Biochemist: Which surface does this nanobody cover on its target, a BlaI/MecI/CopY family transcriptional regulator from Bacteroidota?

The target sequence is MKPTESELEILQVLWANGPSTVRQVNEQLSQAKEVGYTTTLKLMQIMHEKGLLSRTEEGRYHIYQALIGEAETQQHLLDRFVDTAFRGSAMKLVMQALGNSKATPQELAALQRLIDNLNPENN

The starting binder is QVQLVESGGGLVQAGGSLRLSCAASERTSSRYAMGWFRQAPGKEREFVAAISSSGRYTDYADSVKGRFTISRDNNKNTISLQMNSLKPEDTAVYYCAARSYYGAVTGTDLAEHWGQGTQVTVSS

The predicted pose of the binder on its target:
Amino acid sequence: MKPTESELEILQVLWANGPSTVRQVNEQLSQAKEVGYTTTLKLMQIMHEKGLLSRTEEGRYHIYQALIGEAETQQHLLDRFVDTAFRGSAMKLVMQALGNSKATPQELAALQRLIDNLNPENN
Amino acid sequence: QVQLVESGGGLVQAGGSLRLSCAASERTSSRYAMGWFRQAPGKEREFVAAISSSGRYTDYADSVKGRFTISRDNNKNTISLQMNSLKPEDTAVYYCAARSYYGAVTGTDLAEHWGQGTQVTVSS
Repeated sequence: MKPTESELEILQVLWANGPSTVRQVNEQLSQAKEVGYTTTLKLMQIMHEKGLLSRTEEGRYHIYQALIGEAETQQHLLDRFVDTAFRGSAMKLVMQALGNSKATPQELAALQRLIDNLNPENN
Repeated sequence: QVQLVESGGGLVQAGGSLRLSCAASERTSSRYAMGWFRQAPGKEREFVAAISSSGRYTDYADSVKGRFTISRDNNKNTISLQMNSLKPEDTAVYYCAARSYYGAVTGTDLAEHWGQGTQVTVSS
């Protein structure tokens, strides 16, 4: 099971704003596109049932909070993509990305530092 | 195929503390969200606590909030449940559960892997 695009949009709001009501999430989503309150409500209820969100009652309102972080989610999506598109080879993904990008010298230096940190003899 | 092994159960007096541990067999897996469930005699298995694969996000059943703390050590592939201020109502078999997706394991229907369970008995 993986988040849909709509679920990721809701997670992004919660990562940025913290615990929120359905109305608060819907108002922020509505800045970018038309989305109905009922649609956002149904999605957030489903996301709670799926374990993506916690839900706490504050008086008459439910307060939702993300149960996974942005970096954690990005790692899981990357792992899934590597498994599906590159048959589990993260090295193939890296080589493809480097071959197709116009990385700056600063970005290349950052990548070199990441590679060095993965080598146990450099730590 | 991840395997889960709980430890740390036992007999404790009301008001006391106990720490449960659960070890996962896969050493490379920081991809599992994990959690604790419990089942008292004659009752359905119920959610106790969940922790995300990174360890940064947790959730608790209302009945244990403030008394129980879930934690994880991904270097050792373990999670723990620190149980303080124990009550007779906490008497149950405690089960470790794991899920390989990035959602938390906050319900029995979300768990993909279960341990064998460890008995916790709280005497009055």

Structural biologist: It covers the target's N-terminus, the region around Lys50 and Gly51, and the stretch from Ala66 into the helix bearing Glu72 and His76. Numbering is sequential along each chain, without antibody conventions. Every structure and binding outcome here is computed rather than measured.

Biochemist: The first step pairs Tyr57Ser in CDR2 with Tyr102Asp in CDR3. Tyr57 lies along the target's Ala66 to Gly69, and Tyr102 against its N-terminus, Ile68 and His76. Which binds more strongly, variant or parent?

Structural biologist: The parent, by a wide predicted margin, so it stays. The variant has no reliable placement. Removing both rings probably sacrifices too much packing, though their shares cannot be separated.

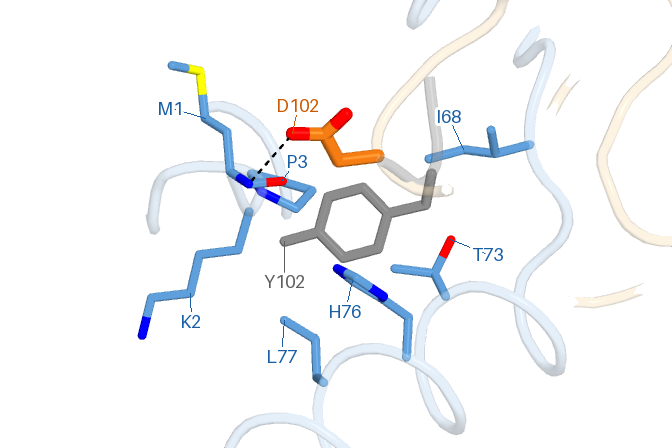
Tyr102Asp near the target's Pro3, Ile68 and His76, with the old side chain gray, the new one orange and target residues blue. Here and below, any dashes link polar atoms that lie close in one sampled model; the description keeps to bonds found in a majority of the models.

Biochemist: Asp59 in CDR2 rests on the target's Leu67, while Gly103 in CDR3 grazes its Lys50 to Leu52 and Ile68. Would Asp59Gln with Gly103Gln hurt the interaction?

Structural biologist: Yes, badly, the prediction says, and no trustworthy complex emerges. Glutamine may crowd a spot where glycine needs almost no room, but either substitution could be responsible.

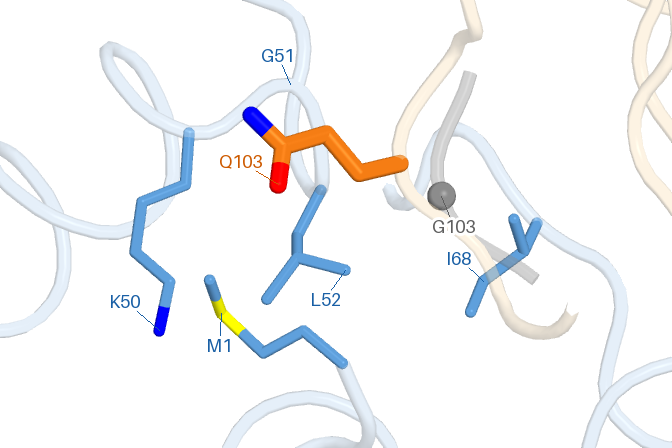
Gly103Gln beside the target's Gly51, Leu52 and Ile68.

Biochemist: Consider Ser53Asn with Asp59Pro. Ser53 in CDR2 hydrogen-bonds to the target's Glu72 through backbone and side chain, and Asp59 meets Leu67. Is binding raised, lowered or preserved?

Structural biologist: Predicted binding falls steeply, and the docking becomes uncertain. Asparagine may spoil the serine's hydrogen-bond geometry, or proline may distort the binder's backbone.

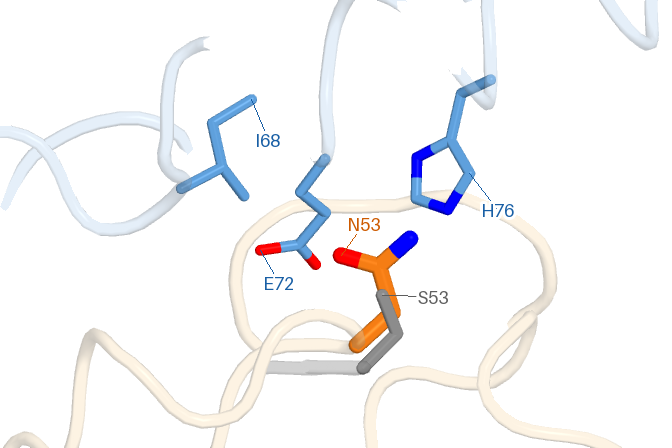
Ser53Asn overlaid on the parent's pose, near the target's Glu72 and His76.

Biochemist: The binder's Ser54, in CDR2, packs against and hydrogen-bonds to the target's Glu72. Tyr101 in CDR3 only brushes the target's Met1. For Ser54Asp with Tyr101Glu, is the verdict tighter, looser or the same?

Structural biologist: Tighter, as modelled, and this becomes the parent. Asp54 puts a like charge near Glu72 and Glu101 makes no lasting contact, so neither explains the gain directly. The binder's Tyr102 leaves the target's Lys2 and gains packing and a hydrogen bond with Thr73, which may be the benefit.

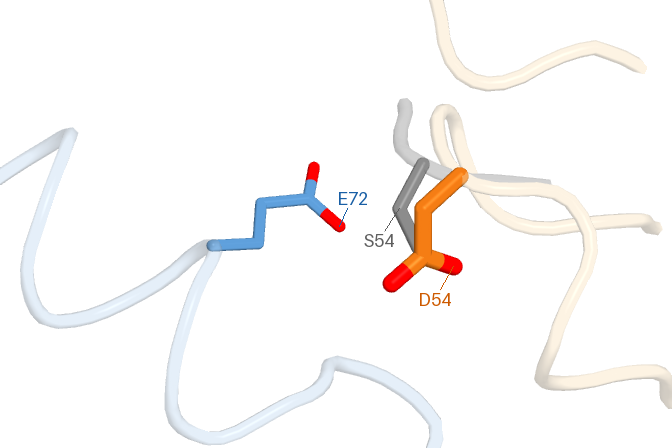
Ser54Asp next to the target's Glu72.

Biochemist: What would you anticipate from Tyr57Ser with Thr106Gln? Tyr57 covers the target's Ala66 to Gly69, and Thr106 in CDR3 skims its His48, Gly51 and Leu67.

Structural biologist: A large predicted decline, with no dependable binding mode. Serine probably cannot cover that stretch as a flat ring does, although Gln106 may contribute.

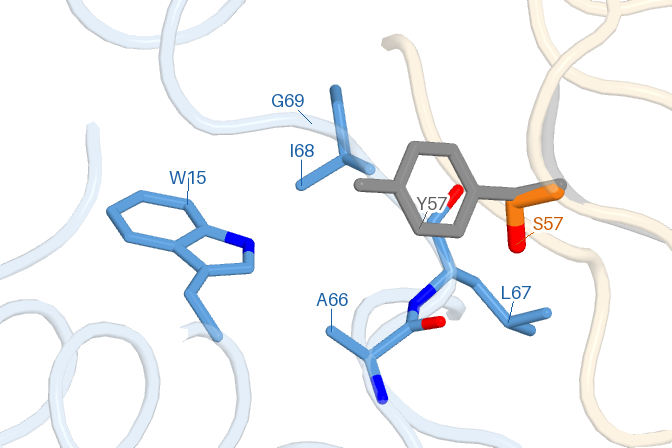
Tyr57Ser overlaid on the parent's pose, along the target's Ala66 to Gly69.

Biochemist: Asp59 now leans on the target's Ser54 and Leu67, and Gly103 lightly meets its Gly51, Leu52 and Ile68. How does Asp59Glu with Gly103Gln rank against the parent?

Structural biologist: The parent is predicted to bind far more strongly, and the variant cannot be placed with confidence. Keeping the charge at 59 brings no rescue. That casts suspicion on Gln103, though glutamate's extra length could also matter.

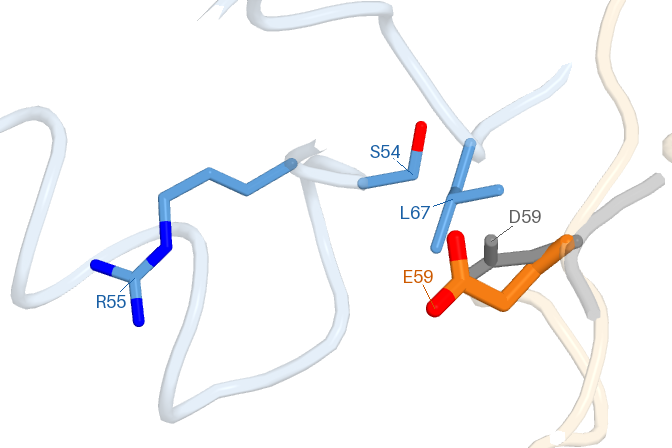
Asp59Glu near the target's Ser54, Arg55 and Leu67.

Biochemist: Ser52 in CDR2 now makes only glancing contact with the target's Leu67 and Glu72. Would Ser52Asn hurt the interaction?

Structural biologist: No, it is expected to help, and it is carried forward. Asn52 packs against Glu72 and hydrogen-bonds to it. The longer side chain apparently brings a donor within reach of the carboxylate.

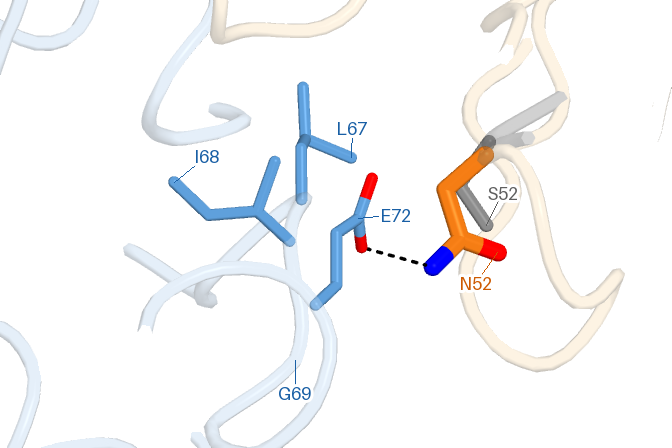
Ser52Asn beside the target's Leu67 and Glu72.

Biochemist: Ala33 in CDR1 has no persistent target contact. Ala104 in CDR3 pairs its backbone with the target's Gly51 and packs against Leu67. Does Ala33Ser with Ala104Ser raise, lower or preserve binding?

Structural biologist: It raises predicted binding, and both substitutions join the parent. Ser104 keeps the same contacts and Ser33 still makes no steady ones, so the contacts leave the gain unexplained, and neither serine can take the credit.

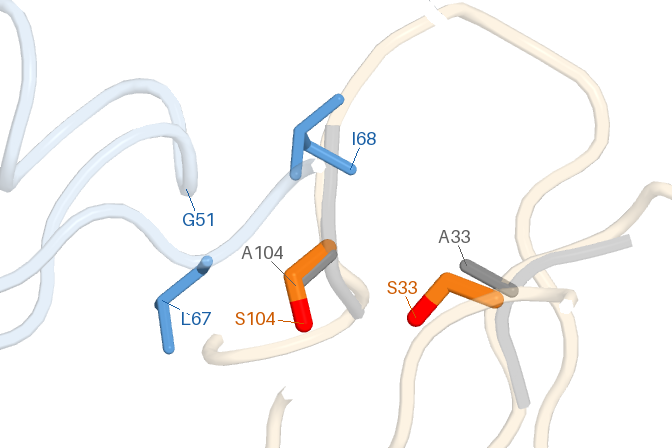
Ala104Ser and Ala33Ser, with the target's Gly51, Leu67 and Ile68.

Biochemist: Tyr102 now nestles among the target's Pro3, Leu52, Ile68, Thr73 and His76, hydrogen-bonding to Thr73. Is Tyr102Gln tighter, looser or the same?

Structural biologist: Much looser in the prediction, so the parent stands. Glutamine keeps the hydrogen bond and most neighbors but loses Leu52. Elsewhere, the binder's Ser104 gains a hydrogen bond to Leu67's backbone, while Asn52 stops packing on Glu72. I infer that this partly hydrophobic site needs the ring's bulk, which a flexible amide cannot supply.

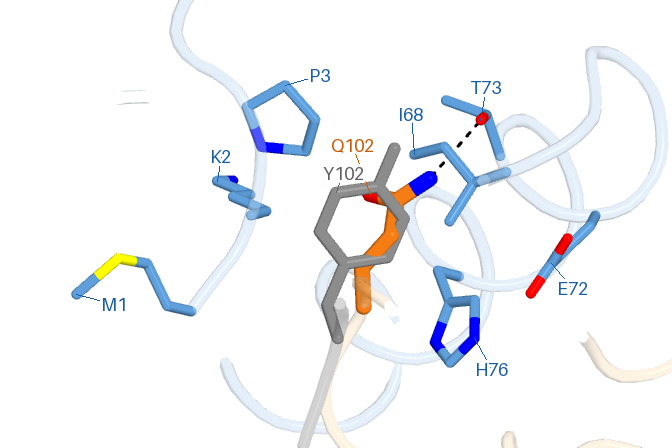
Tyr102Gln among the target's Pro3, Ile68, Thr73 and His76.

Biochemist: What do you expect from Tyr57Val with Gly103Leu, given Tyr57's packing along the target's Ala66 to Gly69 and Gly103's faint contact with its Gly51, Leu52 and Ile68?

Structural biologist: A steep decline in predicted binding, and a different pose. Val57 scarcely reaches Leu67, while Leu103 meets the target's Pro3 and Glu70 and forms a backbone hydrogen bond with Gly69. Those contacts suggest a displaced loop, unable to make up for the original fit.

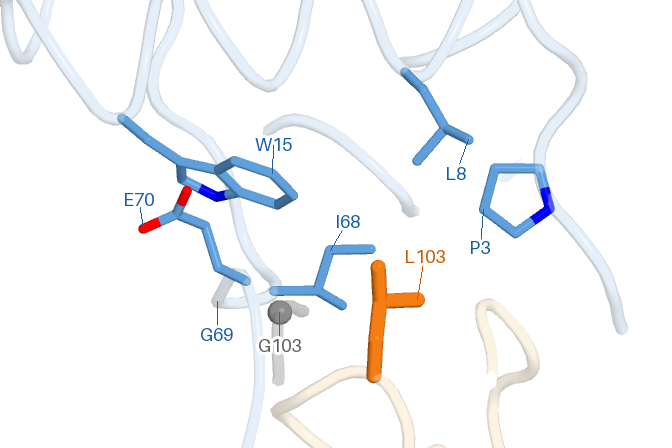
Gly103Leu near the target's Pro3, Gly69 and Glu70, with the parent overlaid on the new pose.

Biochemist: Rank Tyr102Phe with Gly103Val against the parent, where Tyr102 packs between the target's Pro3 and Ile68 and bonds to Thr73, and Gly103 grazes Gly51.

Structural biologist: The parent is far stronger, as computed. Phe102 lacks the hydroxyl and loses Thr73, Leu52 and Ile68, shifting toward the target's N-terminus and Leu77, with a backbone hydrogen bond to His76. Val103 presses on Lys50 to Leu52. The binder's Glu101 gains a salt bridge with the target's Arg80, but its Arg99 loses a hydrogen bond to Lys50's backbone. Either substitution might unseat the loop.

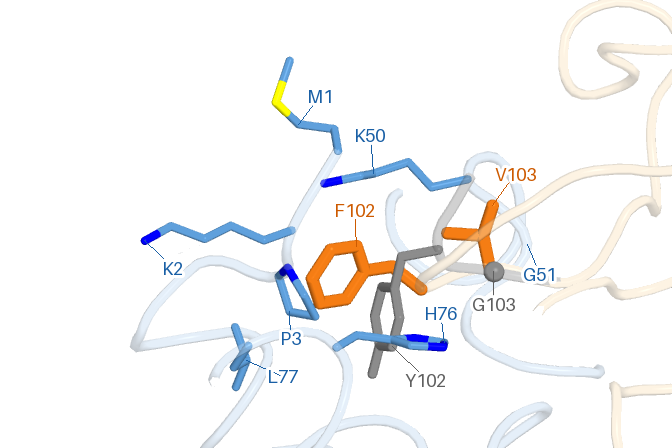
Tyr102Phe and Gly103Val with the target's Pro3, Lys50, Gly51 and His76.

Biochemist: Arg31 in CDR1, initially salt-bridged to the target's Asp79, now hardly reaches it. Asn52 bonds to the target's Glu72. Would Arg31Tyr with Asn52Leu hurt the interaction?

Structural biologist: Yes, severely by prediction, leaving no credible pose. Leucine cannot donate a side-chain hydrogen bond to Glu72, a plausible cause, though Tyr31 is not cleared.

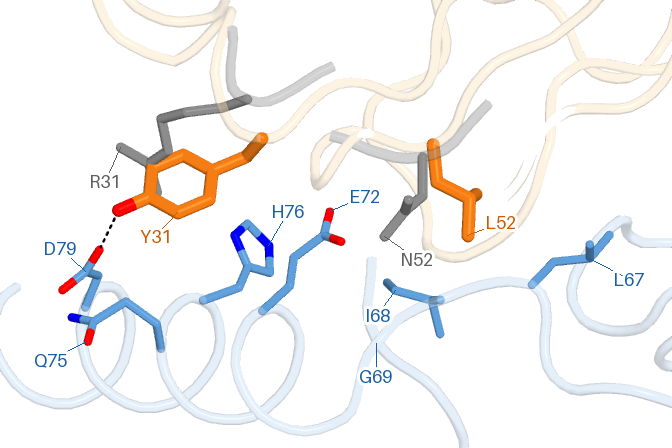
Asn52Leu and Arg31Tyr near the target's Glu72, His76 and Asp79.

Biochemist: Ser104 holds the backbone hydrogen bond to the target's Gly51 and sits against Leu67. Does Ser104Tyr raise, lower or preserve binding?

Structural biologist: It sharply lowers modelled binding, and no convincing complex forms. Alanine and serine both fit here, so the ring is probably too big to let the backbones meet.

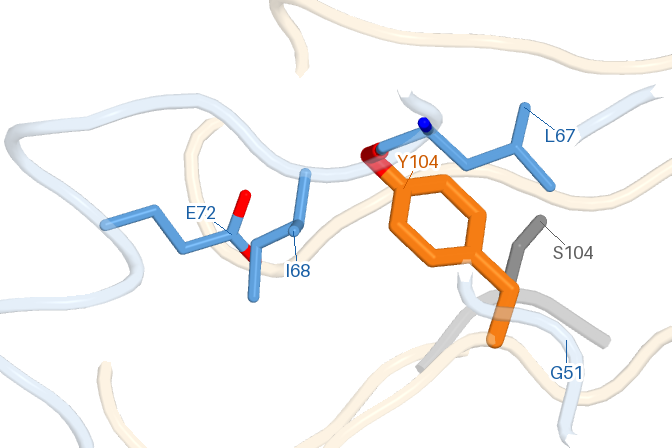
Ser104Tyr beside the target's Gly51 and Leu67.

Biochemist: Arg31 just brushes the target's Asp79, as Gly103 does its Gly51, Leu52 and Ile68. What is the verdict on Arg31Thr with Gly103Asp?

Structural biologist: Far looser, the model predicts, with the placement unresolved. Aspartate may force both bulk and charge into a cramped, largely nonpolar spot, although losing the arginine could also count.

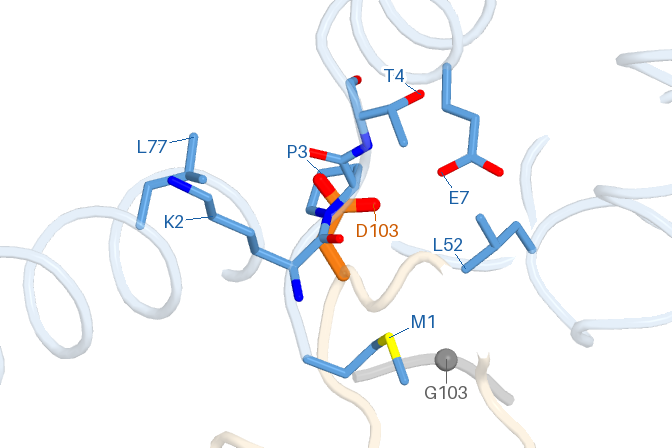
Gly103Asp overlaid on the parent's pose, near the target's Pro3, Glu7 and Leu52.

Biochemist: Arg99 in CDR3 hydrogen-bonds to the backbone of the target's Lys50, and Tyr102 occupies the site by its Pro3, Ile68 and Thr73. What would you anticipate from Arg99Leu with Tyr102Ala?

Structural biologist: A major predicted decline, without a reliable pose. Leucine cannot replace arginine's hydrogen bond, and alanine would leave the ring's site mostly empty. Both losses may matter.

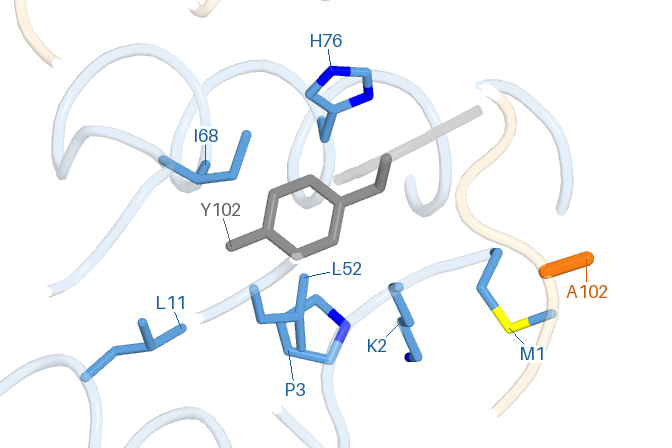
Tyr102Ala overlaid on the parent's pose, among the target's Pro3, Leu52, Ile68 and His76.

Biochemist: How does Arg99Pro with Gly103Gln rank against the parent, with its Arg99 bond to the target's Lys50 and its light Gly103 contact around Gly51?

Structural biologist: The parent is predicted to be much stronger, and the variant finds no secure position. Proline removes the donor and restricts the backbone, while glutamine again may crowd the loop.

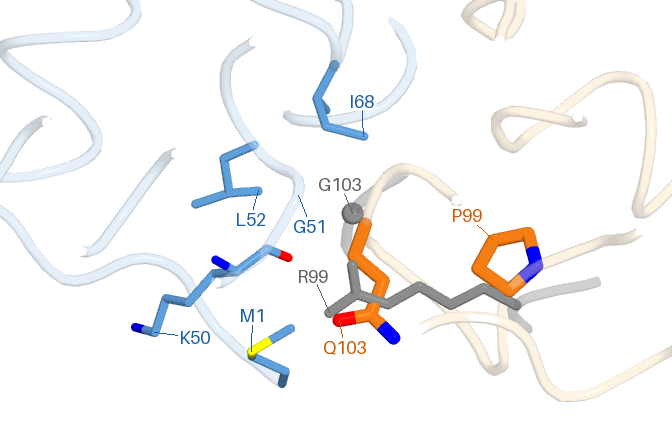
Gly103Gln and Arg99Pro with the target's Lys50, Gly51 and Leu52.

Biochemist: Leu110 in CDR3 packs against the target's Lys50. Would Leu110Ile hurt the interaction?

Structural biologist: Yes, the predicted loss is large. Ile110 only skims the target's Glu49 to Gly51, and the binder's Asn52 loses its packing on Glu72. Branching nearer the backbone probably fits less well against lysine's aliphatic stem, despite the identical size.

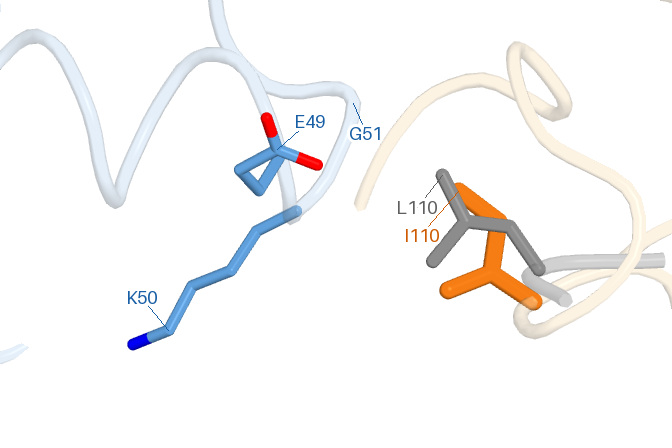
Leu110Ile beside the target's Glu49, Lys50 and Gly51.

Biochemist: Which design is best overall?

Structural biologist: The parent from step eight, carrying Ala33Ser, Ser52Asn, Ser54Asp, Tyr101Glu and Ala104Ser. It is predicted to bind far better than the start, through a confidently modelled interface that also has framework Lys65 hydrogen-bonding to the target's Thr56.

Its sequence is QVQLVESGGGLVQAGGSLRLSCAASERTSSRYSMGWFRQAPGKEREFVAAINSDGRYTDYADSVKGRFTISRDNNKNTISLQMNSLKPEDTAVYYCAARSEYGSVTGTDLAEHWGQGTQVTVSS

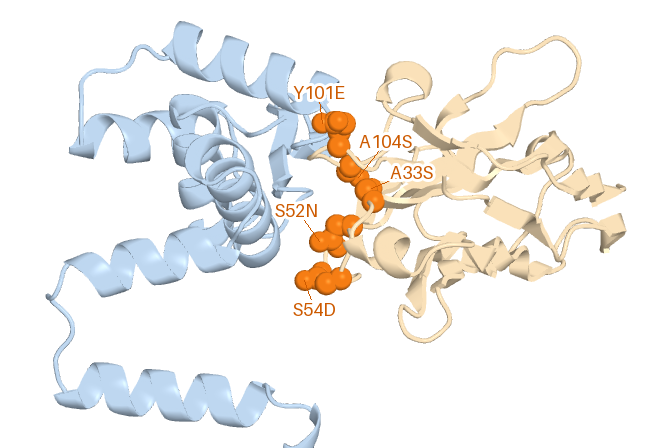
The whole final complex, with the target pale blue, the binder pale orange and side chains that differ from the start as orange spheres.

Biochemist: So what does this target want from a binder?

Structural biologist: The predictions favor tyrosine at binder position 102, filling the site around the target's Pro3, Leu52 and Ile68 while bonding to Thr73. They favor donors facing its Glu72, particularly Asn52 alongside Ser53, although nearby Asp54 is tolerated. They also favor a small residue at 104 against its Gly51 and Leu67, and leucine at 110 against its Lys50.

The binder's Tyr57, Asp59, Arg99 and Gly103 look worth keeping, with the caveat that each is only replaced in combination. The predictions argue against shrinking either interface tyrosine, removing the donors to the target's Glu72 and Lys50, or adding bulk at binder positions 103 and 104, where light contact need not mean spare room.